Biochemist: The target is a bacterial polyketide cyclase: MSQSEILNRYLSAKNAGNPDGVAACFTDDASVHDERNTHEGRAAIRAWSADAIKRYRLQSTLVELAAKDNILTAQIRVQGDFAGSPATLEHQFTLQDDLIRRLEIS

The starting minibinder is: QKYLFILEDDSYVSVKMDEDGTLRAKFSKGDASELINAGYPVIKSPDNLDDKIKEFFLLLIKQALNQ

Predicted structure:
């Protein structure tokens, strides 16, 4: 599976409001790190995605992508029910075994 | 290697390979003159590009068209 395909699956699942699909993009020991919190393992990542969808009704659009080795750094425009929307946030994806091992959002 | 694909509605996608091997793809709004003047060749289709470059073009184009 190509690097572009896993990123496309992540964005599609997130935009469809499908937290099971989001979690399936990650390895079983993966983590998501945002400004305030860390979410470790698929169950926590599923809960993180479900909560964000419910609270903010997010829509994410890829604006820029840089890829080297197993790291994708994406500038993603996030639109939703939050102050300062829309905002472009950097998402750094570390890939392992064609899945996301770590996601850092800043 | 660098390439520019012009979209309708005053937007474009650019892809380039940096000297350190980083592949960059970007969707931009507005006039592409700055990149054309910087020597980005304008392509009519990404279909004949190396697979990785083509995949990134298609991903950015898909995202741009879904806006």
């Amino acid at each position: 599976m190509s690097q572009s395909e896993i990123l496309n699956r992540y964005l599609s699942a997130k935009n469809a409001g499908n937290p099971d699909g989001v979690a399936a993009c990650f390895t079983d020991d993966a983590s998501v790190h945002d400004e305030r919190n860390t979410h470790e393992g698929r169950a926590a990542i599923r809960a993180w995605s479900a909560d964000a969808i419910k609270r903010y009704r997010l829509q994410s659009t890829l604006v820029e992508l840089a890829a080297k080795d197993n790291i994708l750094t994406a500038q993603i425009r996030v639109q939703g029910d939050f102050a300062g929307s829309p905002a472009t946030l950097e998402h750094q994806f570390t890939l392992q075994d064609d899945l996301i091992r770590r996601l850092e959002i800043s | 290697q660098k390439y520019l694909f012009i979209l309708e509605d005053d937007s474009y996608v650019s892809v380039k390979m940096d000297e350190d091997g980083t592949l960059r793809a970007k969707f931009s709004k507005g006039d592409a003159s700055e990149l054309i003047n910087a020597g980005y060749p304008v392509i009519k289709s990404p279909d004949n590009l190396d697979d990785k470059i083509k995949e990134f073009f298609l991903l950015l184009i898909k995202q741009a068209l879904n806006q």

Structural biologist: All structures and binding effects here are computed, and would need confirming by experiment.

Biochemist: Binder Ala25, in strand 3, makes a backbone hydrogen bond with target Leu65. Does p.Ala25Val disrupt association?

Structural biologist: No, predicted association is essentially unaffected. Valine keeps that bond, which needs no particular side chain. The starting design remains the baseline.

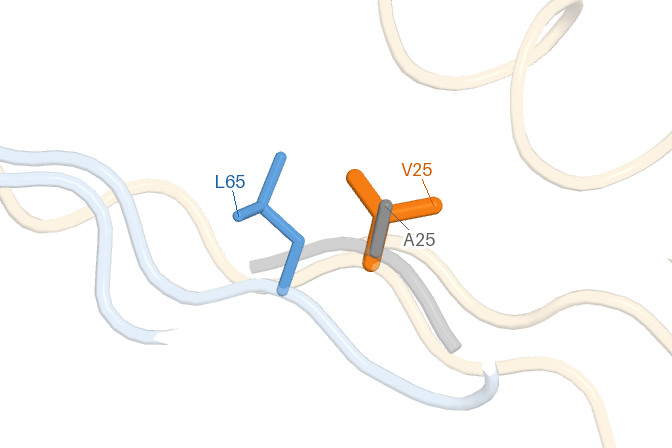
Binder p.Ala25Val near target Leu65, with the old side chain gray, the new one orange and target residues blue. In every panel, a dashed line is a polar contact in that particular model; only those that persist from model to model count as bonds in the text.

Biochemist: Along that strand, Phe27 pairs with target Val63, backbone to backbone. Is p.Phe27Pro worth synthesizing for tighter binding?

Structural biologist: No, it is predicted to bind far worse. Pro27 only grazes target Leu62 and Val63. Proline lacks an amide hydrogen and restricts the backbone, which probably breaks the strand pairing.

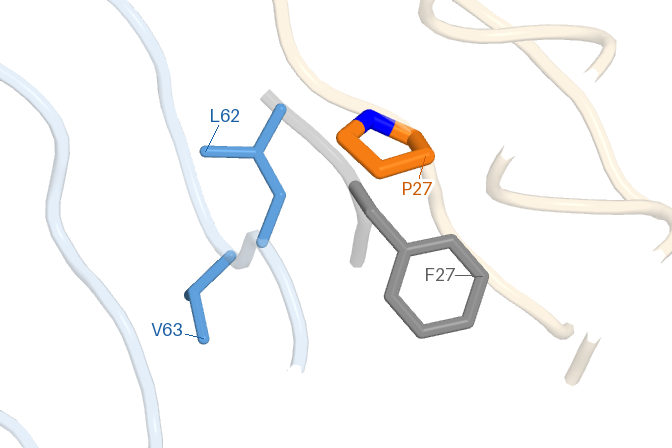
Binder p.Phe27Pro with target Leu62 and Val63.

Biochemist: Binder Leu60, in helix 2, rests against target Leu62 and Val63, while Ala25 pairs with Leu65. Tell me whether p.Ala25Leu/p.Leu60Asp binds better or worse than the baseline.

Structural biologist: Far worse, by prediction. Leu25 keeps the backbone bond, but Asp60 makes no lasting contact and the binder shifts position. A charge facing a hydrophobic patch is a plausible cause, though this step cannot separate the two mutations.

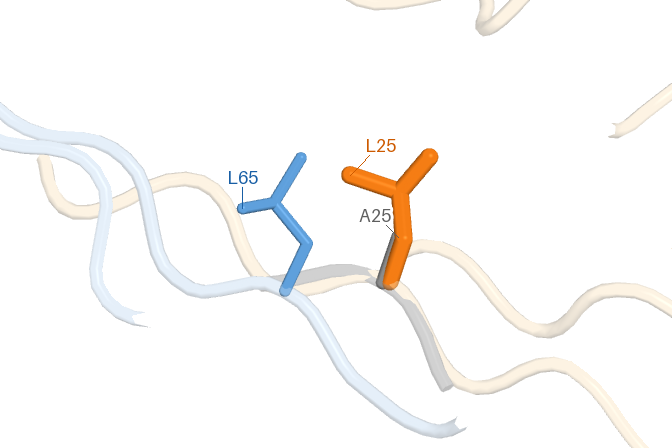
The p.Ala25Leu mutation beside target Leu65.

Biochemist: Say we engineer p.Arg24Leu into strand 3, where arginine leans on target Ala66. Gain, loss or no real change?

Structural biologist: No real change in computed binding. Leucine also touches Ala66, suggesting that this contact doesn't need a charge.

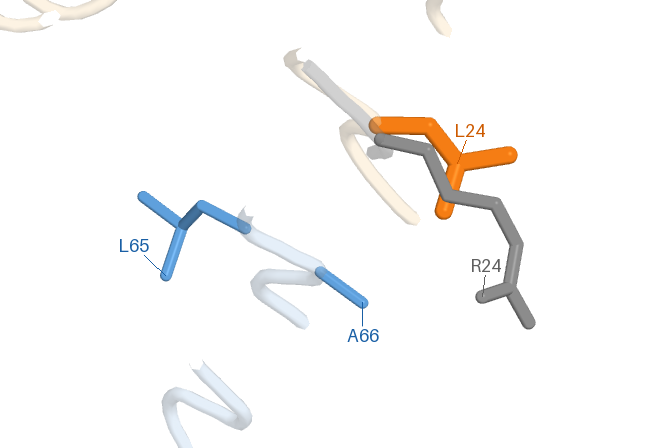
Binder p.Arg24Leu with target Leu65 and Ala66.

Biochemist: Leu59 in helix 2 contacts target Ser4, Leu7, Asn8 and Leu62. Is p.Leu59Thr a stronger or weaker binder?

Structural biologist: Neither, it is modelled about on par. Threonine retains only Ser4 but hydrogen-bonds to it, and binder Glu55 also engages Ser4 more closely. These polar contacts may offset the lost packing. We keep leucine.

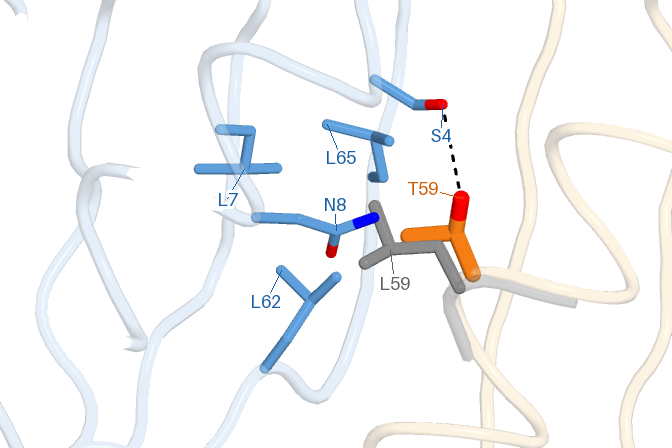
Binder p.Leu59Thr among target Ser4, Leu7, Asn8, Leu62 and Leu65.

Biochemist: Leu23 in strand 3 shares a backbone hydrogen bond with target Ala67. How does p.Leu23Ile change affinity?

Structural biologist: It raises predicted affinity and becomes the baseline. The Ala67 bond stays, while binder Glu55 trades a hydrogen bond to target Ser2 for bonds to the backbone of Gln3 and Ser4. Beta-branched isoleucine suits strands and may steady this one.

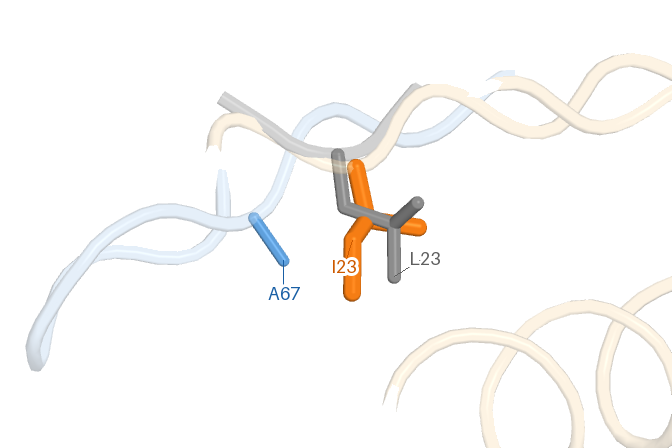
Binder p.Leu23Ile beside target Ala67.

Biochemist: Binder Lys26, also in strand 3, lies against target Glu64. Does p.Lys26Arg disrupt association?

Structural biologist: No, it looks unaffected in the model. Arginine, similarly long and positive, makes the same contact. Lysine stays.

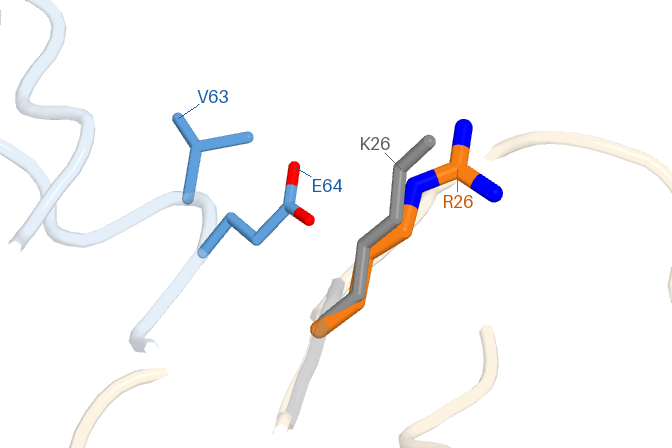
Binder p.Lys26Arg with target Val63 and Glu64.

Biochemist: Back to Arg24 and its contact with target Ala66. Is p.Arg24Val worth making?

Structural biologist: No, it is expected to bind worse, although valine touches both Glu64 and Ala66. Contacts don't explain the loss, and charge removal alone is unconvincing, since leucine is tolerated in the starting design.

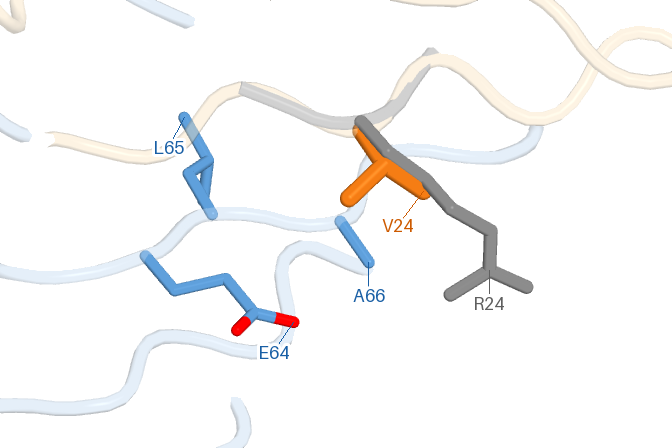
Binder p.Arg24Val with target Glu64, Leu65 and Ala66.

Biochemist: Ile23 pairs with target Ala67, and Leu60 now touches just Leu62. Does p.Ile23Glu/p.Leu60Phe leave binding better or worse?

Structural biologist: Worse, the prediction says. Glu23 keeps the backbone bond and Phe60 spreads across target Leu62 through Leu65, but binder Glu55 loses its bonds to the target backbone. Glutamate may suit the strand poorly, or the ring may crowd the interface; either mutation could be responsible.

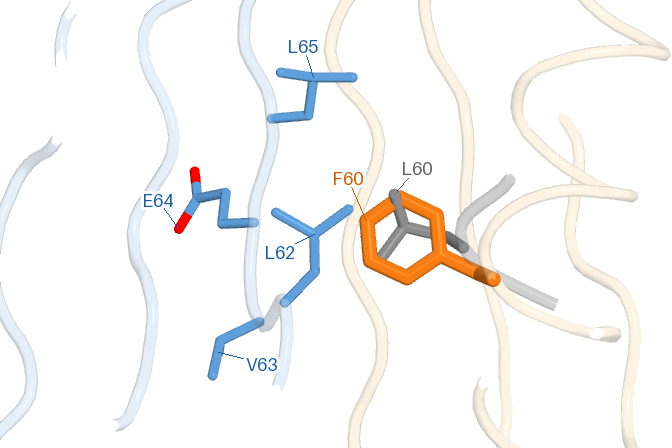
The p.Leu60Phe mutation with target Leu62, Val63, Glu64 and Leu65.

Biochemist: The backbone of binder Asp20, in a loop, bonds to target Lys68, and that of Ala25 to Leu65. Say we introduce p.Asp20Asn/p.Ala25Leu. Gain or loss?

Structural biologist: No real predicted change, so the baseline holds. Both backbone bonds survive. Leu25 appears tolerable, which points to Asp60 as the likelier problem in the earlier pair.

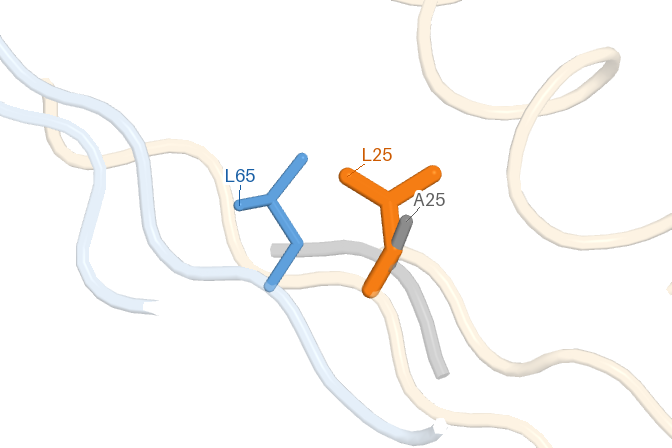
The p.Ala25Leu mutation next to target Leu65.

Biochemist: Glu55 in helix 2 touches target Ser2 and hydrogen-bonds with Gln3 and Ser4. Is p.Glu55Trp stronger or weaker?

Structural biologist: Weaker, as modelled. Tryptophan loses those bonds and hardly reaches Ser2 or Ser4, while binder Leu59 also loses Ser4. The bulky ring may fit poorly at the polar start of this target helix.

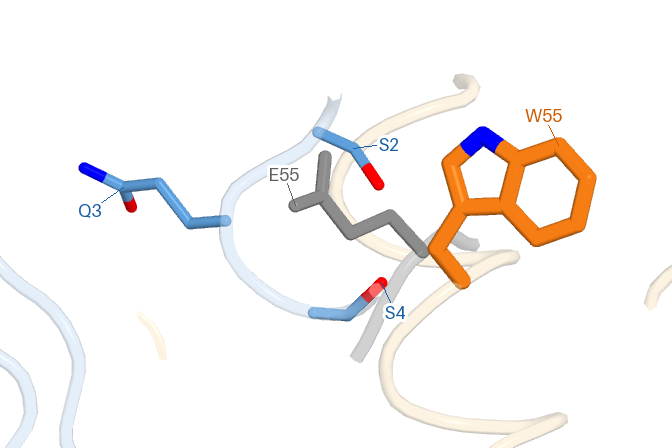
Binder p.Glu55Trp with target Ser2, Gln3 and Ser4.

Biochemist: Its neighbor Phe56 nestles against target Gln3, Ser4, Leu65, Ala67 and Leu72. How does p.Phe56Asp affect affinity?

Structural biologist: Predicted affinity falls sharply. Asp56 offers only a hydrogen bond from its backbone to Ser4. The ring probably anchors the binder between the target's helix and sheet, in a largely hydrophobic site that a small charged group cannot fill.

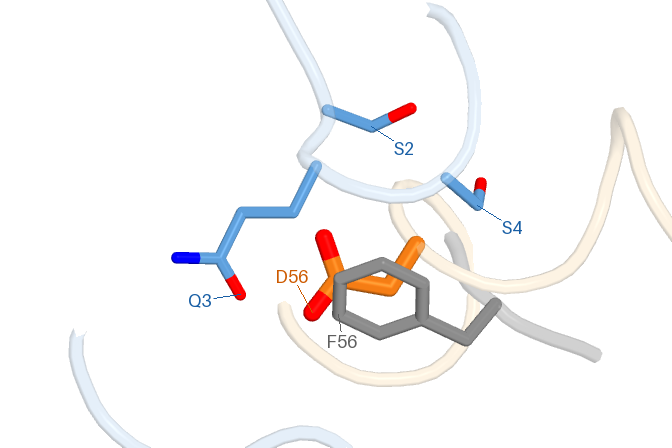
Binder p.Phe56Asp with target Ser2, Gln3 and Ser4, the old binder overlaid on the new pose.

Biochemist: Does p.Leu60Met disrupt association, given that this leucine sits against target Leu62?

Structural biologist: No, computed association improves, and this becomes the baseline. Methionine still touches Leu62, and binder Gln63 gains contact with target Leu11. The contacts change little, but a flexible hydrophobic chain may settle better here.

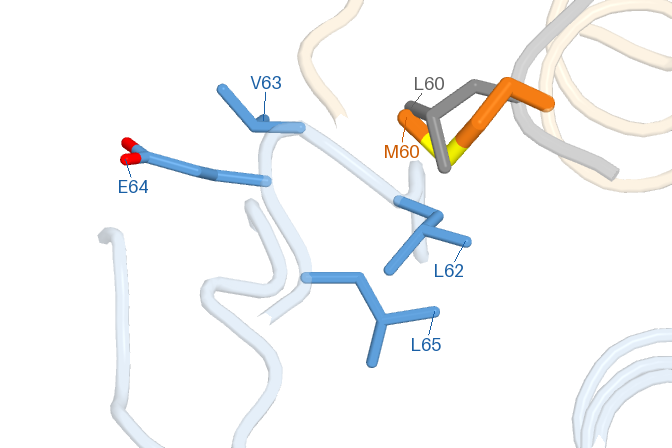
Binder p.Leu60Met with target Leu62, Val63, Glu64 and Leu65.

Biochemist: Thr22 in strand 3 touches target Lys68. Is p.Thr22Trp worth synthesizing?

Structural biologist: No, predicted binding is worse. Tryptophan covers Ala66, Ala67 and Lys68, so lack of contact isn't the explanation. Losing a strand-favoring threonine may cost more than the ring adds.

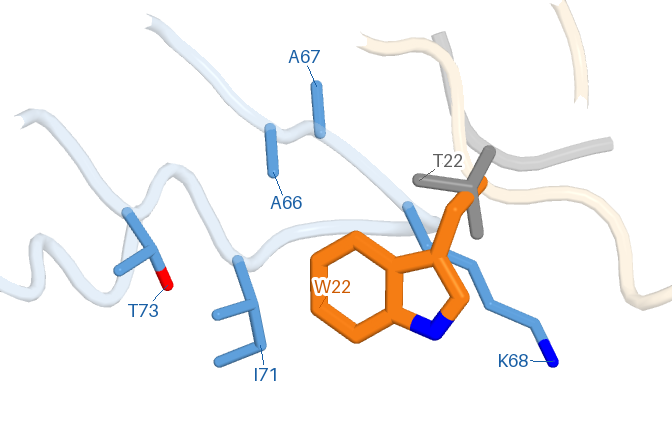
Binder p.Thr22Trp with target Ala66, Ala67, Lys68, Ile71 and Thr73.

Biochemist: Phe27 pairs with target Val63, and Glu55 bonds to Ser2, Gln3 and Ser4. Tell me whether p.Phe27Met/p.Glu55Gly does better or worse.

Structural biologist: Better in the prediction, and both mutations enter the baseline. Met27 keeps the backbone bond and adds packing against Val63, which binder Met60 now touches too. Gly55 scarcely meets Ser4, while binder Lys62 gains hydrogen bonds to target Asn8 and Ser12. Neither mutation can take sole credit, but Glu55's bonds seem dispensable, so tryptophan's problem there may be bulk.

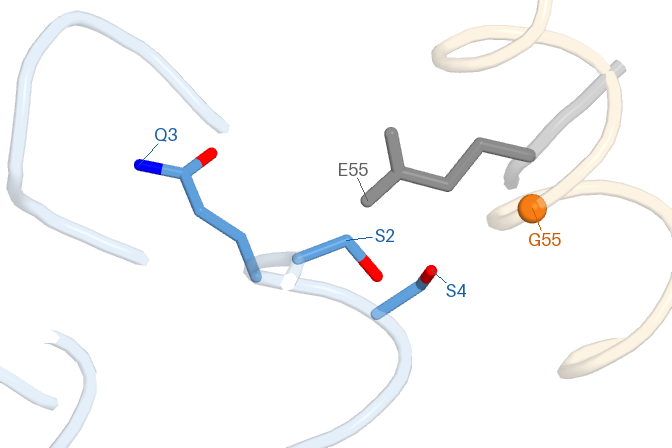
The p.Glu55Gly mutation with target Ser2, Gln3 and Ser4.

Biochemist: Binder Val42, in a loop, has no persistent target contact. Gln63 in helix 2 touches target Leu62 and bonds to its backbone. Suppose we make p.Val42Pro/p.Gln63His. Gain or loss?

Structural biologist: A predicted loss. His63 keeps both interactions and adds target Leu11 and Thr61, while Pro42 remains out of contact. The interface offers no clear reason. Proline might strain the binder's fold, but the effects aren't separable.

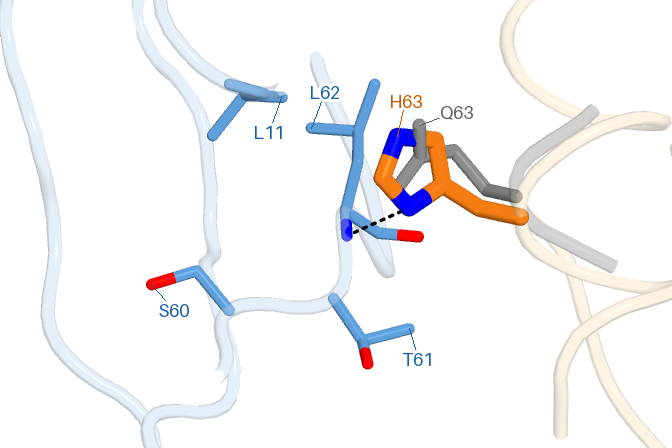
The p.Gln63His mutation with target Leu11, Ser60, Thr61 and Leu62.

Biochemist: Ala25 pairs with target Leu65, and Lys62 in helix 2 bonds to Asn8 and Ser12. Is p.Ala25His/p.Lys62His stronger or weaker?

Structural biologist: Much weaker, by prediction. His25 retains the backbone bond, but His62 has no stable contact. It may be too short to replace lysine, or a polar ring may suit position 25 less than aliphatic chains do. Both could contribute.

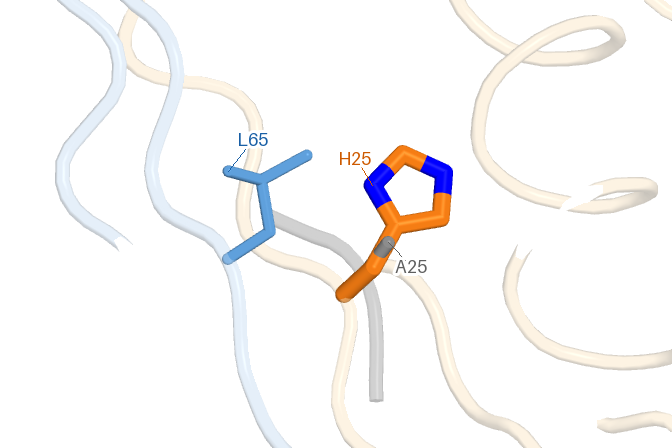
The p.Ala25His mutation beside target Leu65.

Biochemist: Leu59 still contacts target Ser4, Leu7, Asn8 and Leu62. How does p.Leu59Met change affinity?

Structural biologist: It lowers predicted affinity. Methionine touches the same residues, though binder Lys62 loses its bond to target Ser12. Since threonine is tolerated earlier, this site may prefer a compact, branched side chain.

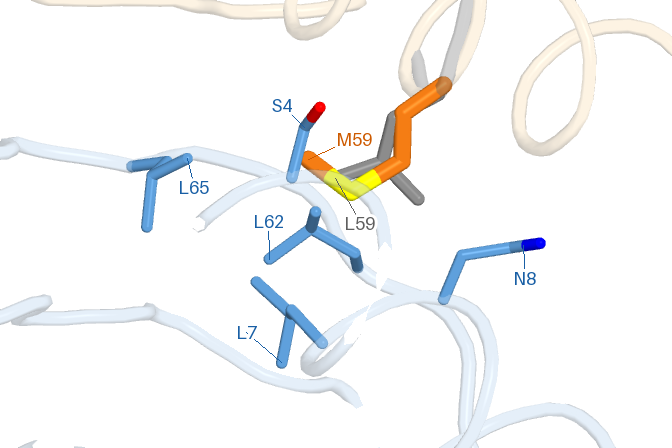
Binder p.Leu59Met among target Ser4, Leu7, Asn8, Leu62 and Leu65.

Biochemist: Which design comes out best overall?

Structural biologist: The one carrying p.Leu23Ile/p.Phe27Met/p.Glu55Gly/p.Leu60Met, with a confidently modelled interface and far better predicted binding than the start: QKYLFILEDDSYVSVKMDEDGTIRAKMSKGDASELINAGYPVIKSPDNLDDKIKGFFLLMIKQALNQ

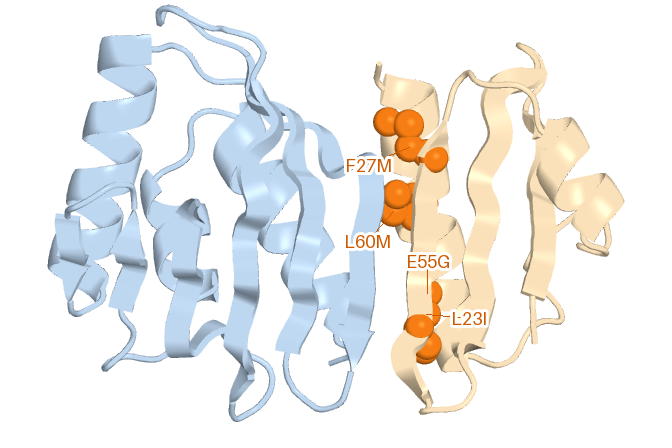
The final complex, with the target pale blue, the binder pale orange and side chains that differ from the start as orange spheres.

Biochemist: So what does this target want from a binder?

Structural biologist: The predictions favor a paired strand with a helix packed alongside. Binder positions 23, 25 and 27 bond to the backbone of target Ala67, Leu65 and Val63. Isoleucine suits 23, alanine, valine or leucine fits 25, and methionine at 27 adds side-chain packing.

On the binder's helix, they favor phenylalanine at 56 against target Ser4, Leu65 and Ala67, leucine at 59 against Leu7 and Leu62, and methionine at 60 over Leu62 and Val63. At the polar edge, binder Lys62 reaches target Asn8 and Ser12, and Gln63 bonds to the Leu62 backbone. Glycine is acceptable at 55, at least alongside Met27.

They disfavor proline at 27, aspartate at 56 and probably 60, tryptophan at 22 or 55, valine at 24 and methionine at 59. Touching more target residues does not by itself improve predicted binding.